# Shaping a nanobody against a Stenotrophomonas DUF7668 protein

A tyrosine stands on a strand near the C-terminus of the target, a DUF7668 domain-containing protein from Stenotrophomonas. It shares the binding site with several histidines, leucines and an aspartate, bordered by loops and a helical stretch.

The target sequence, possibly one domain of the full protein: MVRKDLHNETAVDDAFRPTLTWMADEIAAGRAPRASNVRLRTADTWDVIVDIVEDYGETLVSLPEAAWATSVSHWMGGHWHVLVDLYTAAEGQSDLVMDVSIAETEAGFEYILHLVYVP

The starting binder, a nanobody (VHH) of 119 residues: EVQLVESGGGLVQPGGSLRLSCAASGFTFSNYVMSWVRQAPGKGLEWVATIYPVENFTDYVDSVKGRFTISRDNAKKSLYLQMNSLRAEDTAVYYCAKGGSLSLWRESRGQGTLVTVSS

The two are predicted to dock like this:
Amino acid sequence: MVRKDLHNETAVDDAFRPTLTWMADEIAAGRAPRASNVRLRTADTWDVIVDIVEDYGETLVSLPEAAWATSVSHWMGGHWHVLVDLYTAAEGQSDLVMDVSIAETEAGFEYILHLVYVP
Amino acid sequence: EVQLVESGGGLVQPGGSLRLSCAASGFTFSNYVMSWVRQAPGKGLEWVATIYPVENFTDYVDSVKGRFTISRDNAKKSLYLQMNSLRAEDTAVYYCAKGGSLSLWRESRGQGTLVTVSS
């Protein structure tokens, strides 16, 4: 069972990491991450993310294991709010985060990509 | 220097309403995620709501959804929380915070404004 702590940030639970890595890797490849359990917040979300990443001006790379040392999860009382630190070729760890809401379902977890932005 | 000054707290009956304000200075307000967080006596910080630097993107802890509305006025460098249908459990010191994570809130928040919901 994934930890639910309203008052503390935690490391991103191992259960979330495979899907979040896949999402980050799709974004780095220029693709919107869509799957049966992964959706974007709105129809416009991908276009907004593309604009933000383009304006940032550095090239995203596949998410390395090191990202989990700094990425955080926080239980919000009905879902987890996860900020995944993204990486670029030029910088390593970038200023960009992937902001994801995660909810429990009967089949596991549902992931909603909120945005990619500089927090 | 980042400064955040909350106001609008007070004593209110259950079912009542309050509007909190936060005056911000020392940073480019319009570029940042802003949050309201609260702390009941003897408890840790609890996230209440976040507003993103993109139009109409807000998120709330489940316990306040439908009752609280976060908003911002970038021209006035101000953050607001409209709180309706207040309950005793909403009693807390409310803080305006720069950022979208607990560690950022601990580092960059105001002195708080007390909201007491009591008959």

Every structure and outcome here is a computed prediction, with no affinity measurement behind it. Numbering runs sequentially along each chain and follows no antibody scheme. Each mutant is made from the running best and compared with it, and its swaps carry forward only if it improves on that design.

## The CDR loops across the target's strands

The first mutant combines V33F and L102T. In CDR1, V33 rests against target Y117. In CDR3, L102 lies against target N8 and E9 and makes a backbone hydrogen bond to E9. The pair is predicted to destabilize the complex greatly, and no reliable bound structure emerges. A phenyl ring may crowd Y117, and threonine offers less nonpolar surface than leucine, but the two effects cannot be separated.

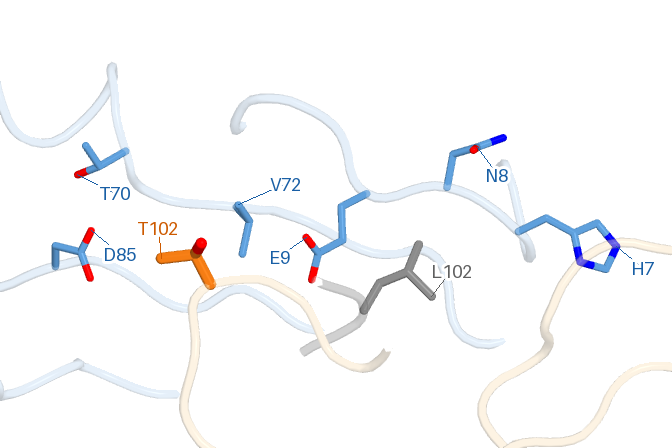
L102T is laid onto the earlier design's pose near target H7, N8 and E9, with the old side chain gray, the new one orange and target residues blue. The close-ups each come from a single predicted structure, whose polar contacts are dashed; a bond that most other predictions lack is treated as absent in the text.

D59T replaces a CDR2 aspartate that only grazes target H79 and H114. By the model, this mutant is about as likely to bind as the start, so D59 stays. Threonine keeps a faint contact with H114, and the negative charge appears to matter little in this setting.

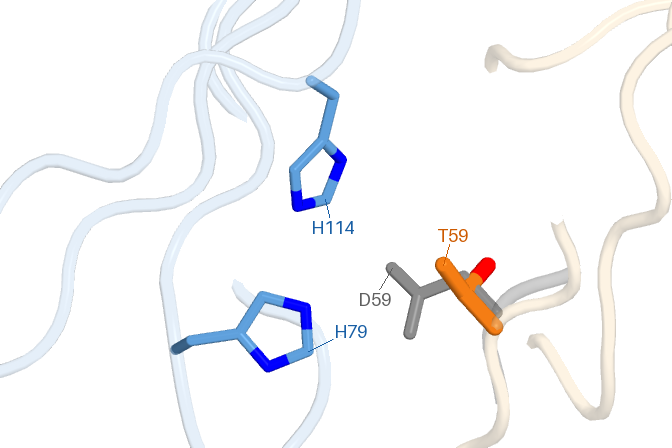
D59T is shown beside target H79 and H114.

Next, V33M lengthens the side chain against target Y117, while S103N changes a CDR3 serine that brushes target E9. The model finds binding much less likely and cannot place the nanobody with confidence. Both larger residues tried at binder position 33 fare badly, which hints at limited room, although each comes with a second swap.

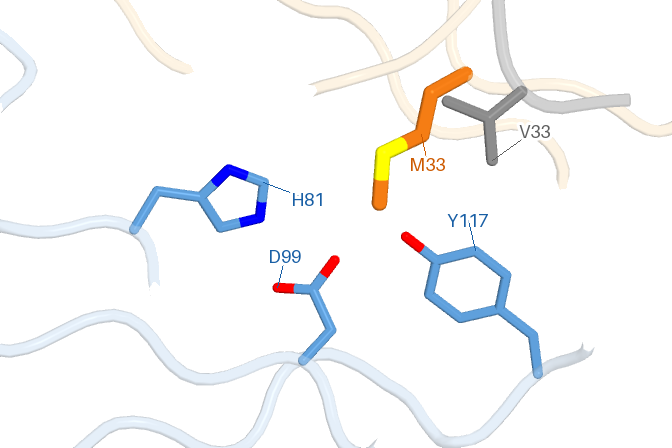
V33M appears with target H81, D99 and Y117.

Y32H and Y52D replace two binder tyrosines. Y32 in CDR1 just reaches target P119, whereas Y52 in CDR2 hydrogen-bonds to target D99 and presses against D99, L115 and Y117. Together the swaps are predicted to destabilize the complex, and its geometry becomes uncertain. Y52D is the likelier cause, since it removes a well-buttressed ring and could bring a negative charge close to D99.

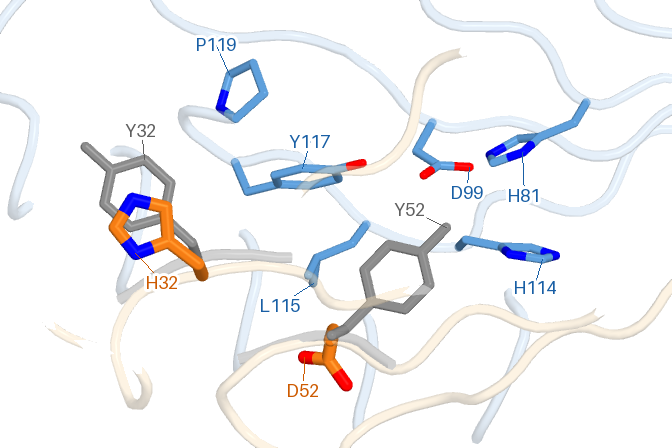
Y52D and Y32H are drawn with target D99, L115, Y117 and P119.

G100I adds a branched side chain in CDR3, where glycine has little contact with target H81 and L83. Predicted stability is essentially unchanged, and the swap is not kept. Isoleucine does settle against both residues, and binder D59 gains a hydrogen bond to target H79. The added contacts do not explain the flat result, though losing glycine's backbone freedom may offset them.

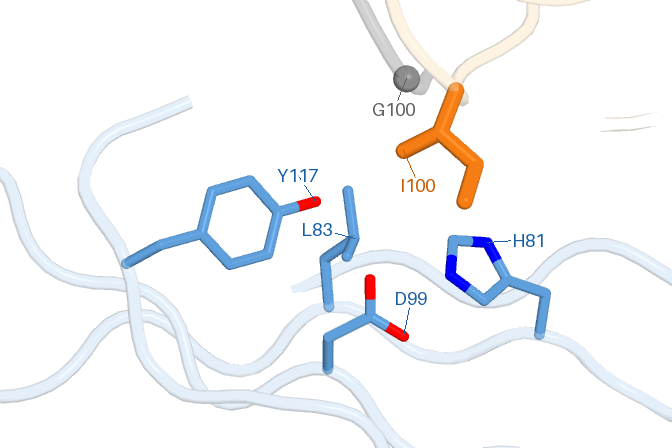
G100I is shown among target H81, L83, D99 and Y117.

F57W enlarges a CDR2 ring that leans on target R41 and H114, and S103K puts a positive charge where serine skims target E9. This mutant is far less likely to bind, by the model, and yields no dependable pose. Lysine might seem a natural partner for glutamate, but any attraction is apparently outweighed, perhaps by the bulk of either new side chain.

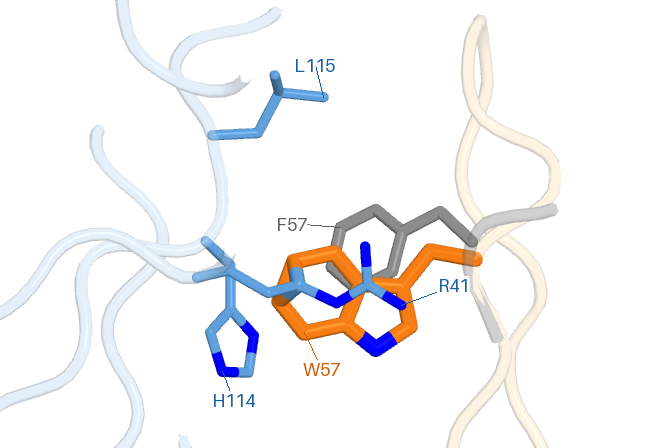
F57W appears beside target R41, H114 and L115.

E55N neutralizes a CDR2 glutamate with no lasting target contact, while G100A adds a methyl group to the glycine near target H81 and L83. The combination is predicted to stabilize the complex and becomes the running best. N55 lightly meets target T42, D44, H114 and L115, and A100 forms a backbone hydrogen bond to H81. Removing a negative charge near D44 plausibly helps, and alanine may steady CDR3, but this mutant cannot divide the credit.

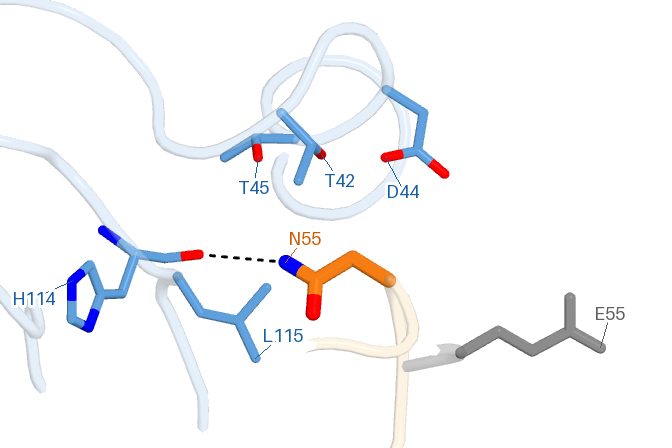
E55N is shown near target T42, D44, H114 and L115, with the old binder laid onto the new pose.

## The patch around target D99

Y52W changes a binder tyrosine that now hydrogen-bonds to target D99 and H114 and nestles against both, as well as Y117. The model predicts a less stable complex. Tryptophan retains only the Y117 contact, while binder Y32 loses its packing against target P119 and framework W47 loses its own against target H79. The larger ring probably cannot reproduce the hydroxyl's bonding geometry and shifts its neighbours.

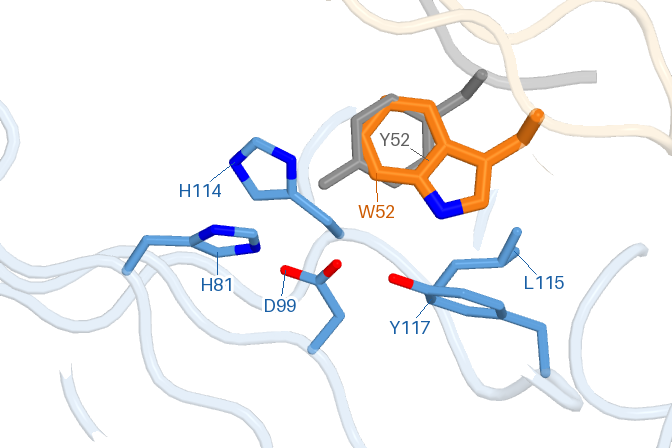
Y52W is drawn with target D99, H114 and Y117.

Y52F removes the hydroxyl from that same tyrosine at target D99 and H114, and L102D replaces the leucine lying along target N8 and E9. A large destabilization is predicted, with no trustworthy arrangement of the two chains. Either swap could be responsible: the phenylalanine ring cannot make tyrosine's hydrogen bonds, and aspartate would set one negative charge beside another at E9.

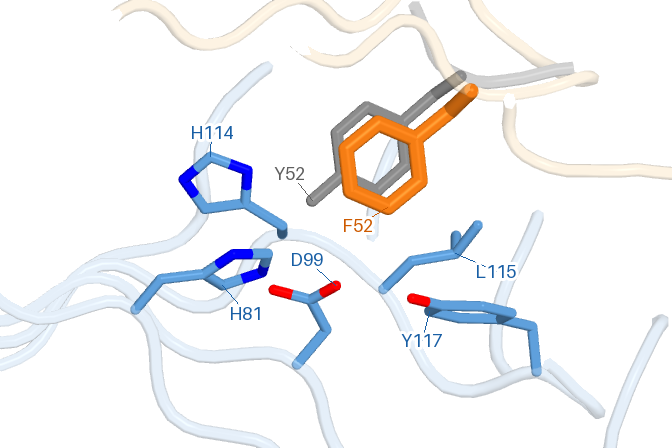
Y52F appears among target H81, D99, H114 and Y117.

Y52N trades the ring at target D99, H114 and Y117 for a short amide. It comes with S101T, at a CDR3 serine in slight contact with target E9 and L83. By the model, binding becomes less likely. N52 only grazes target L115, and T101 remains loosely engaged with target E9, V72 and L83.

Elsewhere, binder W47 moves from target H79 to H74, binder V54 and V61 meet target I52 and M76 respectively, and binder A100 loses its bond to target H81. Every replacement of Y52 is set aside, which suggests that the position needs both the ring and its hydroxyl.

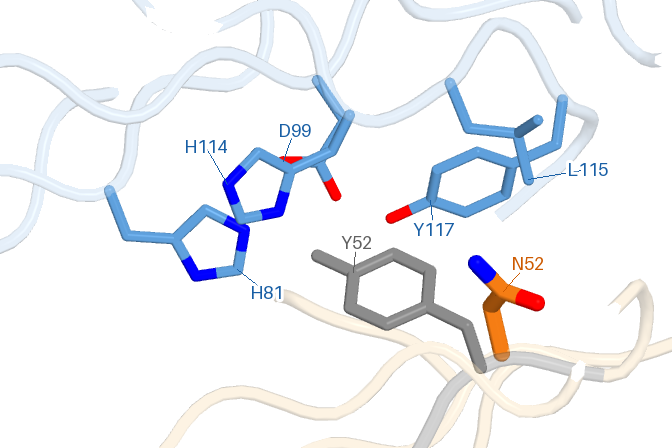
Y52N is shown with target D99, H114, L115 and Y117.

## CDR2 beside target R41 and D44

N55E restores glutamate where asparagine lightly meets target T42, D44, H114 and L115, and F57W enlarges the ring against target R41 and H114. These swaps are predicted to destabilize the complex. W57 keeps the same partners, but E55 sits close to the like charge of D44, and binder W47 loses contact with target H79. Repulsion is a reasonable explanation, though tryptophan may contribute.

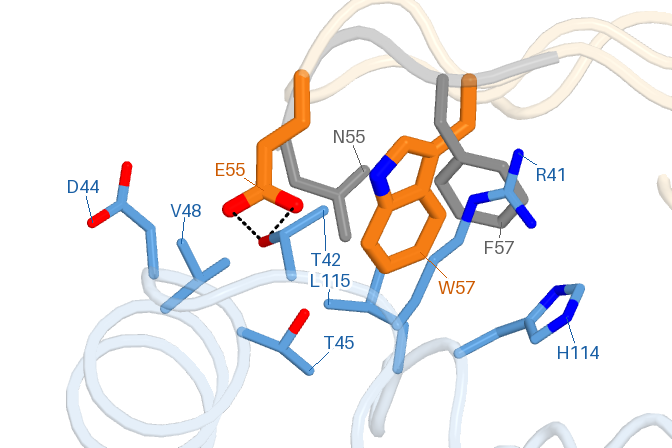
F57W and N55E are drawn near target R41, T42, D44 and H114.

D59F and S103F place phenyl rings at two lightly engaged binder positions. D59 skims target H79, S101 and H114, and S103 skims target E9. The model rates this mutant much less likely to bind and finds no convincing placement for it. These polar surroundings may suit large hydrophobic groups poorly. Every mutant that alters S103 fares very badly, although none alters it alone.

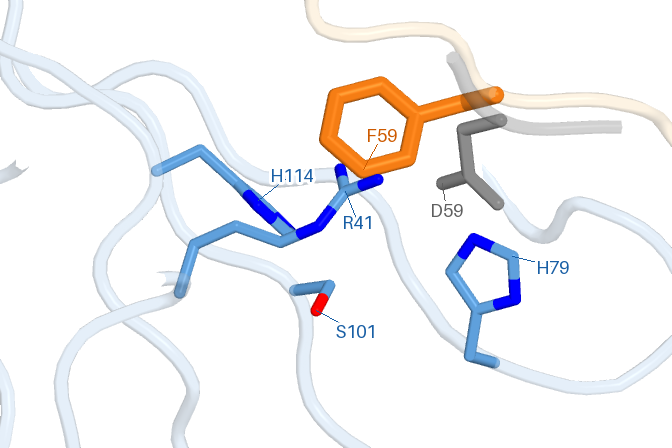
D59F appears with target R41, H79, S101 and H114.

F57I exchanges the ring against target R41 and H114 for a smaller, branched side chain. The swap is predicted to stabilize the complex and joins E55N and G100A in the running best. I57 fits against target R41 and T42, and binder D59 gains a salt bridge with R41. Isoleucine may cover the nonpolar stem of the arginine while leaving its charged tip free to pair.

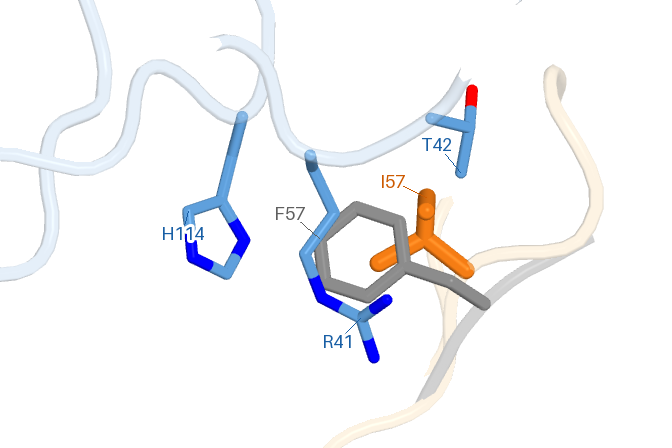
F57I is shown beside target R41, T42 and H114.

I57Y puts a ring, now with a hydroxyl, in place of the isoleucine at target R41 and T42. Binding is less likely, by the model, so I57 stays. Tyrosine touches and hydrogen-bonds to both R41 and target H114, yet R41 loses its backbone hydrogen bond from binder T58 and its salt bridge with binder D59. The ring seems to make its own bonds at the expense of its neighbours.

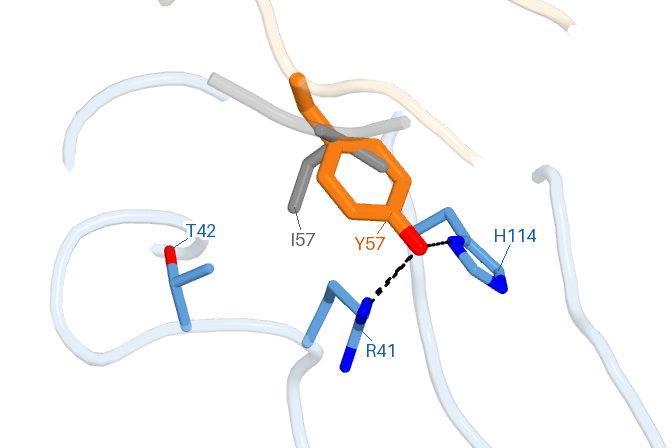
I57Y is drawn with target R41, T42 and H114.

## CDR2 between helix and strand

P53F replaces a CDR2 proline that makes no consistent contact with the target. The predicted result is a large stabilization of the complex, and this mutant becomes the running best. F53 lies against target I52 on a helix and L115 and Y117 on a strand, so burial of this hydrophobic patch is the likely reason.

The rest of the interface adjusts. Binder W47 shifts from target H79 to H74, and binder D59 gives up its salt bridge with target R41 to contact and hydrogen-bond to H79. Binder A100 loses its bond to target H81, evidently an affordable loss.

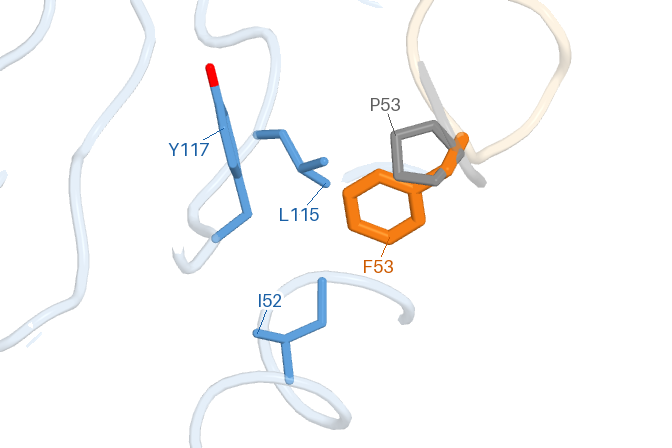
P53F appears among target I52, L115 and Y117.

N55E now comes alone, at an asparagine just within reach of target T42 and D44. It is predicted to destabilize the complex and is dropped. Glutamate hydrogen-bonds to T42 and presses against both residues, which brings its charge close to that of D44. Other contacts shuffle, with binder A100 regaining its bond to target H81 and binder V61 leaving target M76. Isolated in this way, the swap supports the idea that repulsion from D44 costs more than the new bonds return.

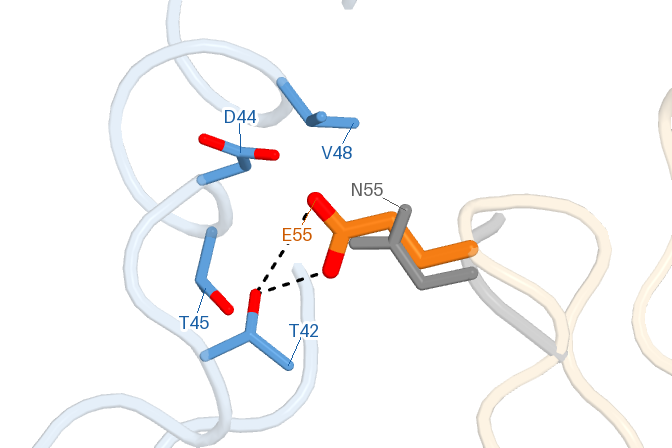
N55E is shown near target T42, D44, T45 and V48.

I57M offers a flexible, unbranched chain where isoleucine meets target R41 and T42. The model sees no real change in the likelihood of binding, and I57 is retained. Methionine keeps both contacts and adds target H114, while binder A100 gains a backbone hydrogen bond to target H74. Either nonaromatic, hydrophobic side chain appears to serve here.

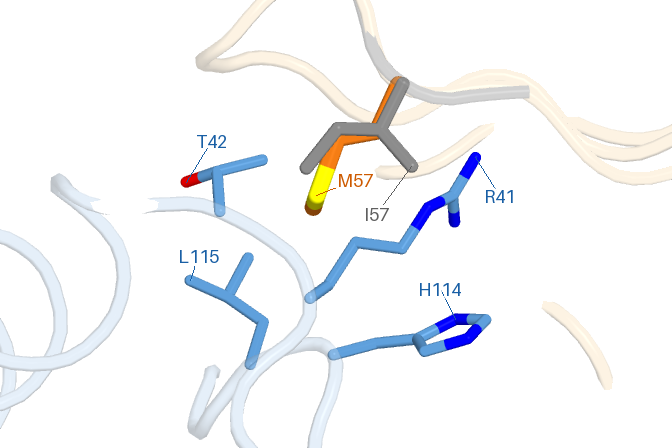
I57M is drawn beside target R41, T42 and H114.

F53W widens the ring that covers target I52, L115 and Y117. The complex is predicted to be about as stable as before, so F53 remains. Tryptophan meets the same residues, suggesting that the patch accepts a larger aromatic group but is already well covered by phenylalanine.

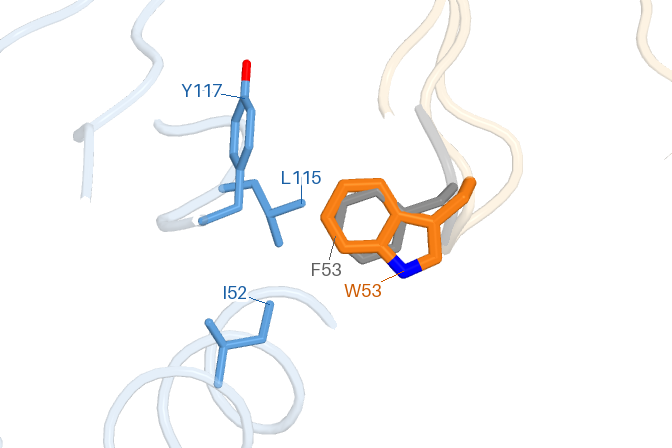
F53W appears with target I52, L115 and Y117.

## The rim at target P119 and R41

Y32H changes the CDR1 tyrosine now resting on target P119, and T58D changes a CDR2 threonine in marginal contact with target R41. By the model, the mutant is more likely to bind, and both swaps are kept. H32 only brushes target V118 and P119, while D58 makes a backbone hydrogen bond to R41. Binder W47 gains a hydrogen bond to target H74, binder T50 meets target H81, and binder I57 moves from target T42 to H114.

A negative charge near the arginine may help, but neither swap is tested alone. Y32H also accompanied Y52D earlier, and its presence here strengthens the suspicion that Y52D caused that setback.

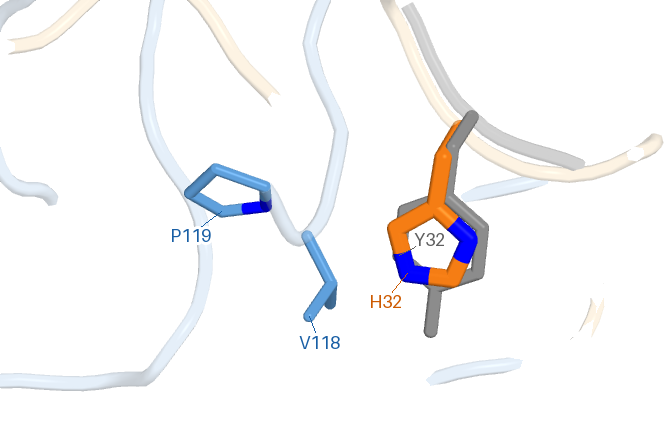
Y32H is shown beside target V118 and P119.

## The whole interface

The best design overall carries Y32H, P53F, E55N, F57I, T58D and G100A, and it is predicted to form a far more stable complex than the start.

Its sequence: EVQLVESGGGLVQPGGSLRLSCAASGFTFSNHVMSWVRQAPGKGLEWVATIYFVNNIDDYVDSVKGRFTISRDNAKKSLYLQMNSLRAEDTAVYYCAKGASLSLWRESRGQGTLVTVSS

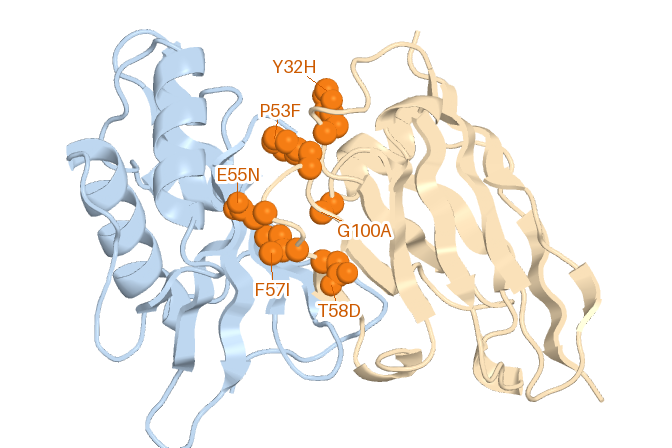
The whole complex is shown with the target pale blue, the binder pale orange and the side chains that differ from the start as orange spheres.

The predictions favor a binder that engages this target chiefly through CDR2. Tyrosine at position 52 supplies a ring for packing and hydrogen-bonds to target H81, D99 and H114. Phenylalanine or tryptophan at 53 covers the hydrophobic patch of target I52, L115 and Y117. Neutral asparagine suits position 55 beside target D44, and isoleucine or methionine suits 57 against target R41. Binder H32, D58 and A100 belong to favorable pairs, though their separate contributions are unknown.

Around this core, the modelled interface keeps the small binder V33 on target Y117 and binder L102 along target E9. The framework contributes too, with binder G44 at target H7 and binder W47, V61 and D62 around target H74, M76 and G77.

The predictions argue against replacing binder Y52, placing glutamate at 55 or using an aromatic ring at 57. With less certainty, because those swaps come only in pairs, they also discourage enlarging binder V33 or S103 and making L102 polar. They favor aromatic cover for the target's hydrophobic patch and preserved hydrogen bonds at its D99, with negative charge kept away from its D44.